The target was a co-chaperone DjlA N-terminal domain-containing protein from unclassified Deltaproteobacteria.

Target sequence: MELQQLKSLLDILMAAAAIDGHTALEERKVIQDYLEEMGLIDADQRTELESHRWSFDPEFFHLEAAVKGLGRLGSEERVKVIKLLERVEEADGVIDIQEADFIQRVASKLGANPDEIEALTVEIIEMAPPPLPKH

Starting antibody Fv: VH: EVKLVESGGGLVQPGGSLKLSCATSGFTFSKYEMYWVRQNSEKRLEWVAFINAYNGRTFYADIVKGRFTISRDNAKNTLYLQMSRLKSEDTAMYYCTRFVPLLVTPTFPVLTLGDWGQGTLVTVSA VL: DIQMTQTTSSLSASLGDRVTISCRASQDIDKYLNWYQQKPDGTVKLLIFYASNLHSGVPSRFSGSGSGTDYSLTISNLEQEDIATYFCQQNDDNPVTFGGGTKLEIL

Structure prediction before any mutation:
């Protein structure tokens, strides 16, 4: 993904984190782990992404604009983004109805097919019982 | 050498206006987020406003929202704070600060208020 | 907002002493904790960033430690120039917030 697409992904992830009102630590750690897995981020790009994250304002978040900024994703990329959303919302506890609805709205806007959507819904439901205590 | 020099403070009546300036040098001004931070009469430090370098978004503490406007002029390397409808609670030393990436490791930058000006005093008194 | 607490508002110590200044956050801030020195003339300088990293030009007698909600600044071998007020500040989550400060006086 290009830097501008990563900024749009960050907006979506930060919006997901804002739904449950939990601490930023768990959500930030999930986002940081993802950025490290990508292996393409140098210090300057990471600084710009951190500055973008720092300037996130949920009052000005628009899902349609953020999804447009992500651009066209292949099936594998769509599944990865939606699983990452699941990890962010799950980090503080059980995924509730508002959080599950947000994931489904993102999947729909990304053009996820029924199989991609159904698998993610099953994963959300199947993972609801085992949110571990905060370590 | 990084320099931040605030000016424009003074004595003003409640309801009045002032415009603070922060003249900067020694770095590429347009690349950095800038803050105004104030120290009140009780010596408590509190953020006032900041402006993002990359998207130009501005953010304000709730107690100043709607009354203060942060802005920057990249051609003049100057940060501004327009203050309106001033209250006695706005009496403080106002600092200009630069939000800078400091490296914990070569690949781990942390954004920090790393450079501070000397401050400019604003006194709001009837 | 994350509340930062420095319960000790002032300390007195002798030249050559070691002092420790404490800071507590209202939630886990994952070492996103900075320390500042404010001299009597009002000059503010960064000492420590990310809990334990010494800023450029800061003497090695300053050190920081901590994790989670509890953080400390330690000043070894106190010198006259260390007369100042010391503030902690978190940059884990927006907005940045500061502790109330700890004034250090040298006897």
């Amino acid at each position: 993904m290009e830097l501008q697409q990563l900024k749009s992904l960050l907006d979506i992830l930060m919006a997901a984190a804002a739904i449950d009102g939990h601490t930023a630590l768990e959500e930030r750690k999930v986002i940081q782990d993802y950025l490290e897995e990508m292996g393409l981020i140098d210090a300057d790009q990471r600084t710009e992404l951190e500055s973008h994250r720092w300037s996130f304002d949920p009052e000005f978040f628009h899902l349609e604009a953020a999804v447009k900024g992500l651009g066209r994703l292949g099936s594998e990329e769509r599944v990865k983004v939606i699983k990452l959303l699941e990890r962010v919302e799950e980090a503080d506890g059980v995924i509730d109805i508002q959080e599950a609805d947000f994931i489904q709205r993102v999947a729909s806007k990304l053009g996820a097919n029924p199989d991609e959507i159904e698998a993610l819904t099953v994963e959300i439901i199947e993972m609801a019982p085992p949110p571990l205590p905060k370590h | 050498e990084v320099k931040l020099v605030e000016s424009g403070g003074g004595l003003v009546q409640p309801g009045g206006s002032l415009k603070l300036s922060c003249a900067t040098s020694g770095f590429t001004f347009s690349k950095y987020e800038m803050y105004w931070v104030r120290q009140n009469s009780e010596k408590r430090l509190e953020w006032v406003a900041f402006i993002n370098a990359y998207n130009g978004r501005t953010f304000y503490a709730d107690i100043v929202k709607g009354r203060f406007t942060i802005s920057r002029d990249n051609a003049k390397n100057t940060l501004y704070l327009q203050m309106s409808r001033l209250k006695s609670e706005d009496t403080a030393m106002y600092y200009c600060t630069r939000f800078v990436p400091l490296l914990v490791t070569p690949t781990f930058p942390v954004l920090t208020l790393g450079d501070w000006g000397q401050g400019t005093l604003v006194t709001v008194s009837a | 907002d994350i509340q930062m607490t420095q319960t000790t508002s002032s300390l007195s110590a002798s030249l050559g002493d070691r002092v420790t200044i404490s800071c507590r956050a209202s939630q886990d801030i994952d070492k996103y904790l900075n320390w500042y020195q404010q001299k009597p003339d009002g000059t503010v300088k960064l000492l420590i960033f990310y809990a334990s990293n010494l800023h450029s030009g800061v003497p090695s007698r300053f050190s920081g430690s901590g994790s989670g909600t509890d953080y400390s600044l330690t000043i070894s071998n106190l010198e006259q120039e260390d007369i100042a007020t010391y503030f902690c500040q978190q940059n884990d989550d927006n907005p940045v917030t500061f502790g109330g400060g700890t004034k250090l006086e040298i006897l």

All structures and binding effects here were computed, not observed in an experiment.

The first candidate was LC Y32I, replacing a tyrosine that rested against target R28. (Antibody residues are marked HC or LC for heavy or light chain, and numbered sequentially along each.) The variant showed sharply reduced predicted binding. No reliable bound structure emerged, though a short, branched isoleucine may be a poor substitute for a flat ring beside arginine.

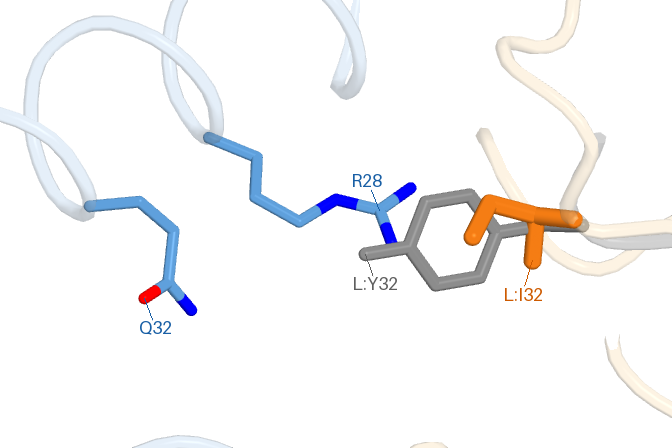
LC Y32I near target R28 and Q32, with the old side chain gray, the new one orange and target residues blue. In every panel, a dashed line is a polar contact in that particular model; a bond that most other predictions lack is treated as absent in the text.

HC E33D shortened a glutamate that hydrogen-bonded to target S51 and S55. I'd call it a big winner for predicted binding, and it became the parent, the design to build on. The aspartate kept only the S51 bond. HC N55 and HC R57 gained bonds to target S55 and LC N91 met target W54, while HC Y35 lost its bond to W54 and HC N52 its bond to S55. The shorter acid may have let its neighbors settle more favorably.

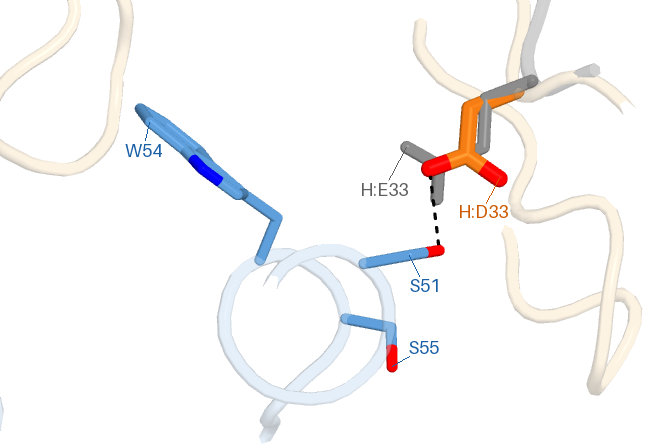
HC E33D with target S51, W54 and S55.

Next came HC F99M, L103P and F108L together. HC F99 lay against target W54, while HC L103 and HC F108 only grazed A43 and R46, respectively. The modelled advantage went to the variant, which became the parent. The methionine stayed on W54, the proline made no lasting contact, and the leucine nestled against target L35, L49 and E50. HC T107 reached target E36, and the lost HC Y35 and HC N52 bonds returned, though the new HC N55 and LC N91 contacts faded. Better hydrophobic packing is a plausible explanation, but no single mutation can take the credit.

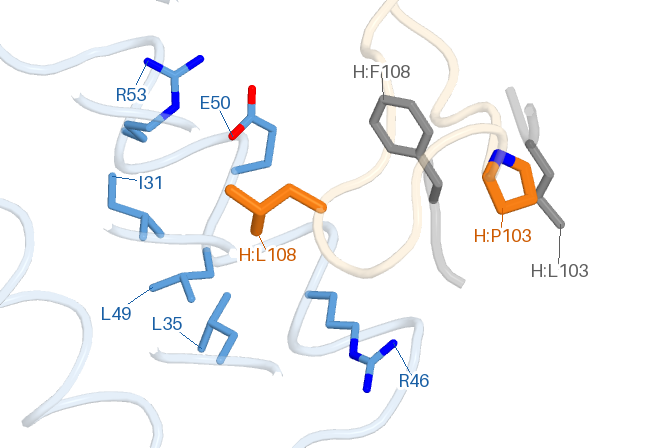
HC F108L and L103P near target L35, R46, L49 and E50, with the old binder overlaid on the new pose.

HC L111F enlarged a leucine that sat against target E50 and S51. Predicted affinity fell relative to the parent. The ring kept those contacts and added T47, but LC D30 lost a salt bridge to target R28 and LC N94 a hydrogen bond to W54. The extra bulk may have nudged the light chain out of place.

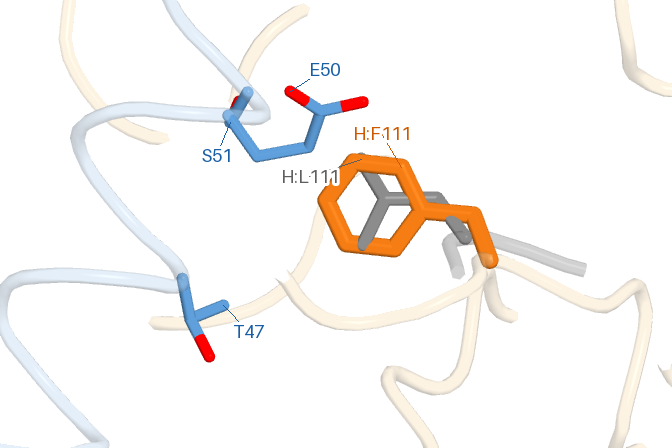
HC L111F with target T47, E50 and S51.

Another candidate combined HC Y54T, T105L and L108H. HC Y54 covered target E48 and S51, HC T105 brushed Q32, and HC L108 lay on L35, L49 and E50. This variant was a weaker binder in the model. The threonine retained only E48, the new leucine still just brushed Q32, and the histidine touched Q32 and E50 instead of the target's leucines. Losing either the aromatic cover or the hydrophobic fit could have been responsible.

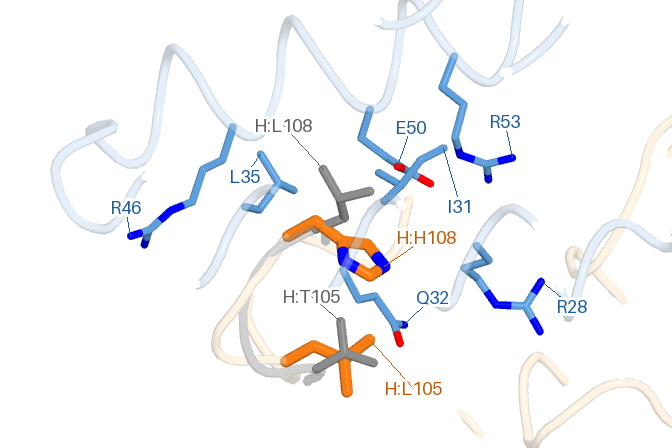
HC L108H and T105L near target Q32, L35 and E50.

HC L108R and P109Q were then tried with LC N91Y. HC L108 occupied that same leucine patch, HC P109 rested on target R46, T47 and E50, and LC N91 skimmed W54. The variant showed reduced predicted binding. The arginine formed a salt bridge with target E36, the glutamine hydrogen-bonded to T47, and the tyrosine remained marginal. The new polar contacts apparently did not make up for leaving the patch and losing the LC D30 and LC Y32 contacts with target R28.

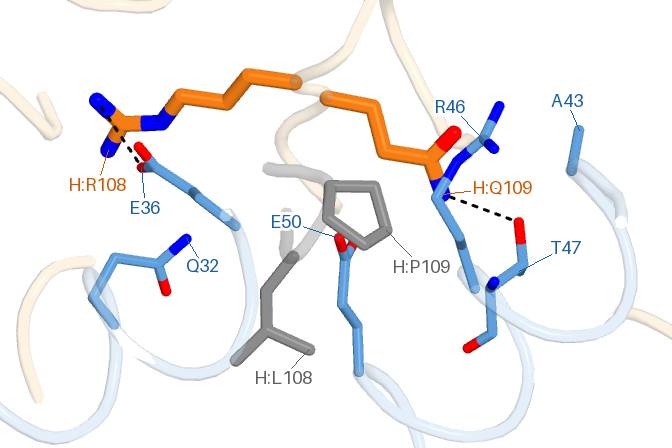
HC L108R and P109Q near target E36, R46, T47 and E50, with the old binder overlaid on the new pose.

HC F50M, N55F and P106F also came as a set. HC F50 pressed against target W54 and S55, while HC N55 only grazed H52 and S55, and HC P106 grazed E36 and R46. I'd call this a heavy loser for predicted binding. The model gave no dependable complex, so the cause stayed unclear. Removing a ring beside W54 and adding bulky ones elsewhere were both suspects.

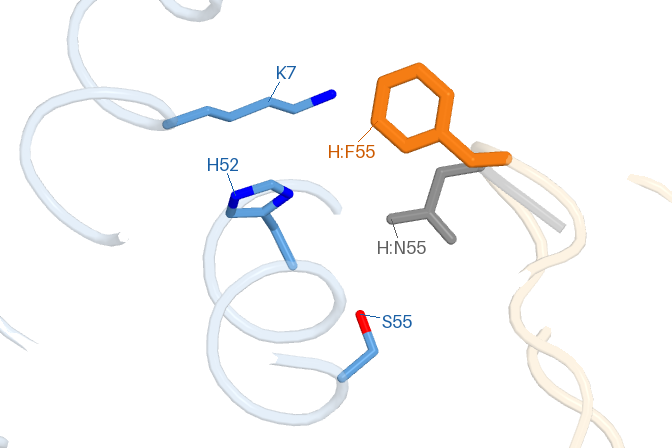
HC N55F near target K7, H52 and S55, with the variant overlaid on the parent's pose.

HC Y35L replaced a tyrosine that hydrogen-bonded to target W54. In computed binding, the parent had the advantage. The leucine made no steady contact, and HC M99 slipped off W54 as well. The tyrosine's reach and hydroxyl probably helped hold that tryptophan in place.

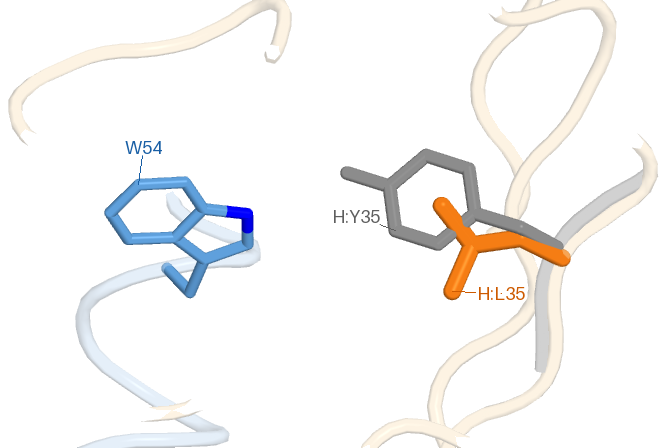
HC Y35L with target W54.

LC Y32D swapped in an acid for the tyrosine that, in this parent, both leaned on and hydrogen-bonded to target R28. Predicted affinity decreased. Despite its complementary charge, the aspartate failed to engage the arginine, and LC D92 lost its backbone hydrogen bond to it. Together with the isoleucine result, this suggested that the position needed the ring's reach and broad face.

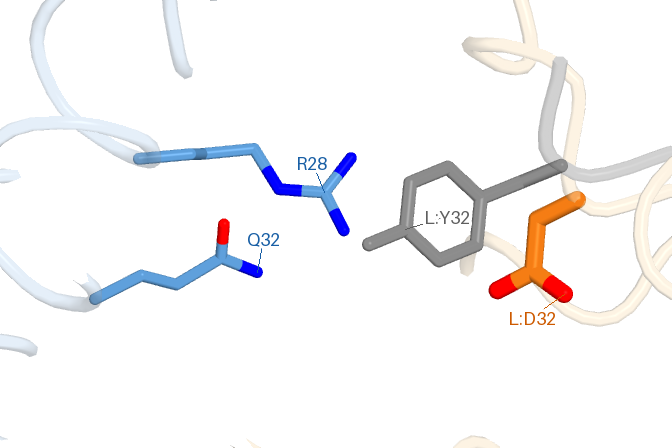
LC Y32D with target R28 and Q32.

LC N91Y was next tested alone, at the asparagine that skimmed target W54. The variant was predicted to bind more weakly than the parent. The tyrosine made no better contact, while the LC D30 salt bridge to target R28 and the HC L111 contact with S51 disappeared. The ring may simply have crowded its neighbors.

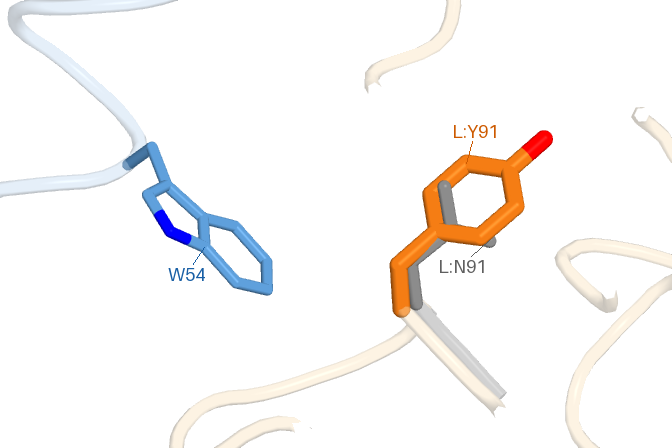
LC N91Y with target W54.

HC Y54F removed the hydroxyl from the ring lying on target E48 and S51. The variant showed essentially unchanged predicted binding and was not kept. Phenylalanine made the same contacts, suggesting that the hydroxyl contributed little.

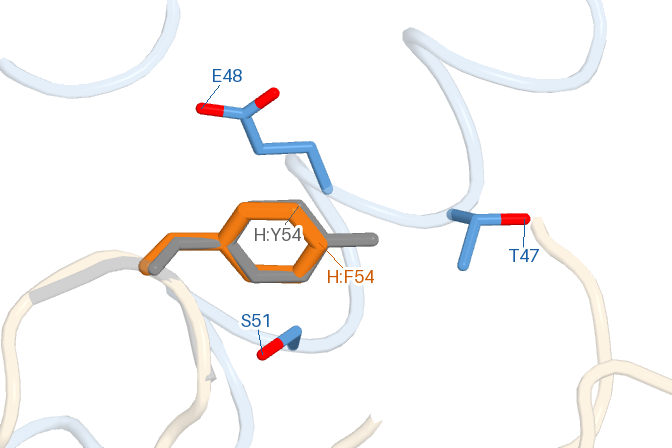
HC Y54F with target T47, E48 and S51.

HC Y35F was combined with LC N91S and D92N. HC Y35 hydrogen-bonded to target W54 and LC N91 skimmed it, while LC D92 held R28 through a salt bridge and a backbone hydrogen bond. I'd call the combination a loser for modelled binding. The phenylalanine lost touch with the target, the serine stayed peripheral, and the asparagine kept the backbone bond but traded the salt bridge for a hydrogen bond. Either the missing hydroxyl or the missing charge could have mattered.

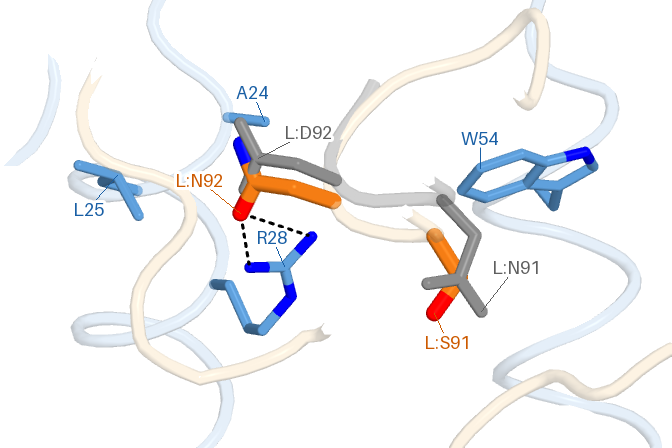
LC D92N and N91S with target A24, L25, R28 and W54.

HC D33S changed the aspartate that hydrogen-bonded to target S51. The predicted comparison favored the parent. Serine hardly reached S51, and HC R57 lost its bond to the backbone of target S55. With glutamate also faring worse, aspartate seemed to offer the best balance of length and hydrogen bonding.

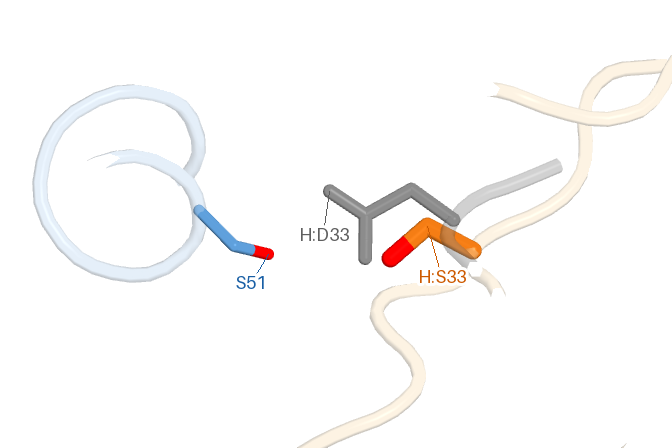
HC D33S with target S51.

HC F50I, R57F and L108I altered residues that touched, respectively, target W54 and S55, the S55 backbone, and the patch of L35, L49 and E50. Predicted affinity dropped steeply. With no trustworthy pose, the contacts could not explain why. Both candidates that replaced HC F50 fared this badly, but each carried other mutations.

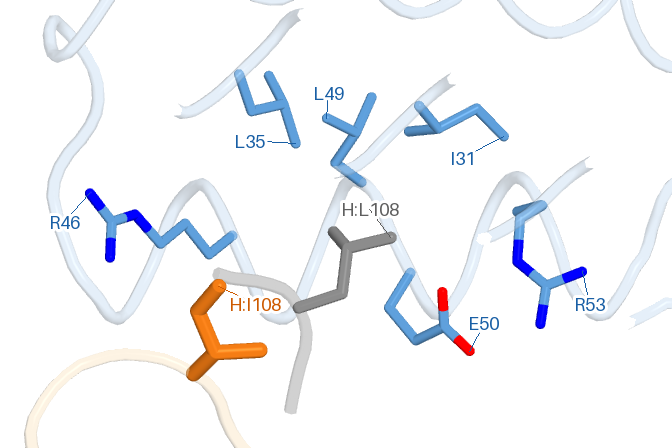
HC L108I near target L35, L49 and E50, with the variant overlaid on the parent's pose.

HC M99S trimmed the methionine lying against target W54. The variant was about as effective a binder in the model, and the parent stayed. Serine made no lasting contact, so the methionine's packing was apparently dispensable.

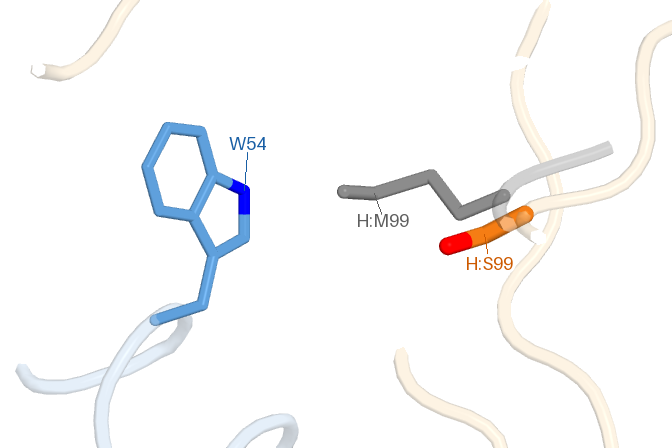
HC M99S with target W54.

LC D92E lengthened the acid paired with target R28. The variant showed much the same predicted binding and was not carried forward. Glutamate preserved the R28 interactions and reached target A24 and L25, but LC D30 lost its own salt bridge to R28. The gains and the loss may have cancelled.

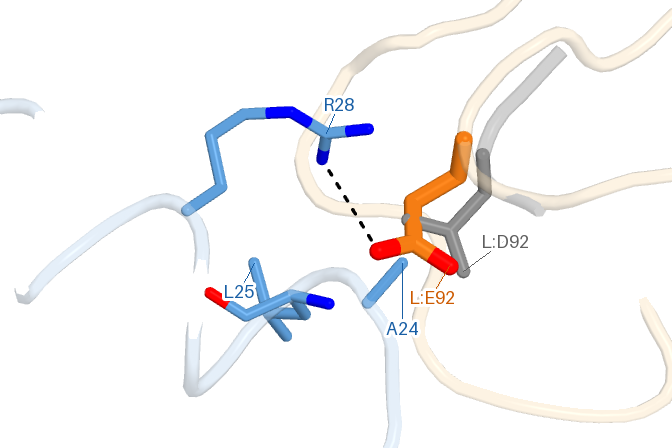
LC D92E with target A24, L25 and R28.

The best design overall carried HC E33D, F99M, L103P and F108L. It had a confidently modelled interface and was predicted to bind far better than the starting antibody.

Final sequence: VH: EVKLVESGGGLVQPGGSLKLSCATSGFTFSKYDMYWVRQNSEKRLEWVAFINAYNGRTFYADIVKGRFTISRDNAKNTLYLQMSRLKSEDTAMYYCTRMVPLPVTPTLPVLTLGDWGQGTLVTVSA VL: DIQMTQTTSSLSASLGDRVTISCRASQDIDKYLNWYQQKPDGTVKLLIFYASNLHSGVPSRFSGSGSGTDYSLTISNLEQEDIATYFCQQNDDNPVTFGGGTKLEIL

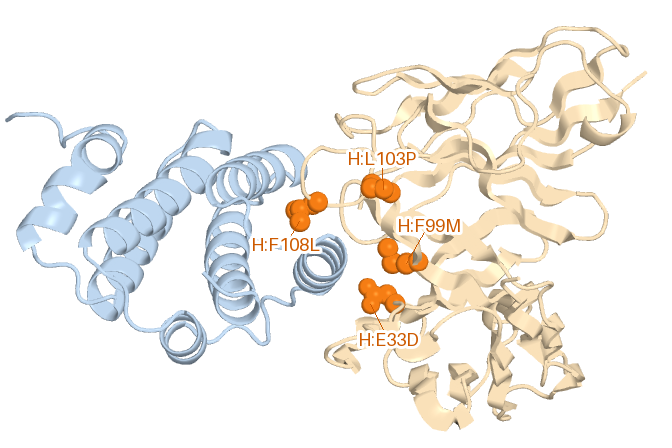
The final complex, with the target pale blue, the binder pale orange and side chains that differ from the start shown as orange spheres.

For this target, the predictions favor a close fit around W54, S51 and S55. That means a hydrogen-bonding tyrosine at HC 35, aspartate rather than glutamate or serine at HC 33, and probably phenylalanine at HC 50. HC N52, HC R57 and LC N94 supply further hydrogen bonds. Either tyrosine or phenylalanine suits HC 54, and HC 99 tolerates a small side chain.

At target R28, the predictions favor tyrosine at LC 32, backed by LC D30 and either acid at LC 92. The patch at target L35 and L49 appears to suit leucine at HC 108, although that position was never changed alone. The changes to avoid are bulky rings at HC 111 or LC 91, shorter non-aromatic side chains at LC 32 or HC 35, and probably polar residues on the leucine patch.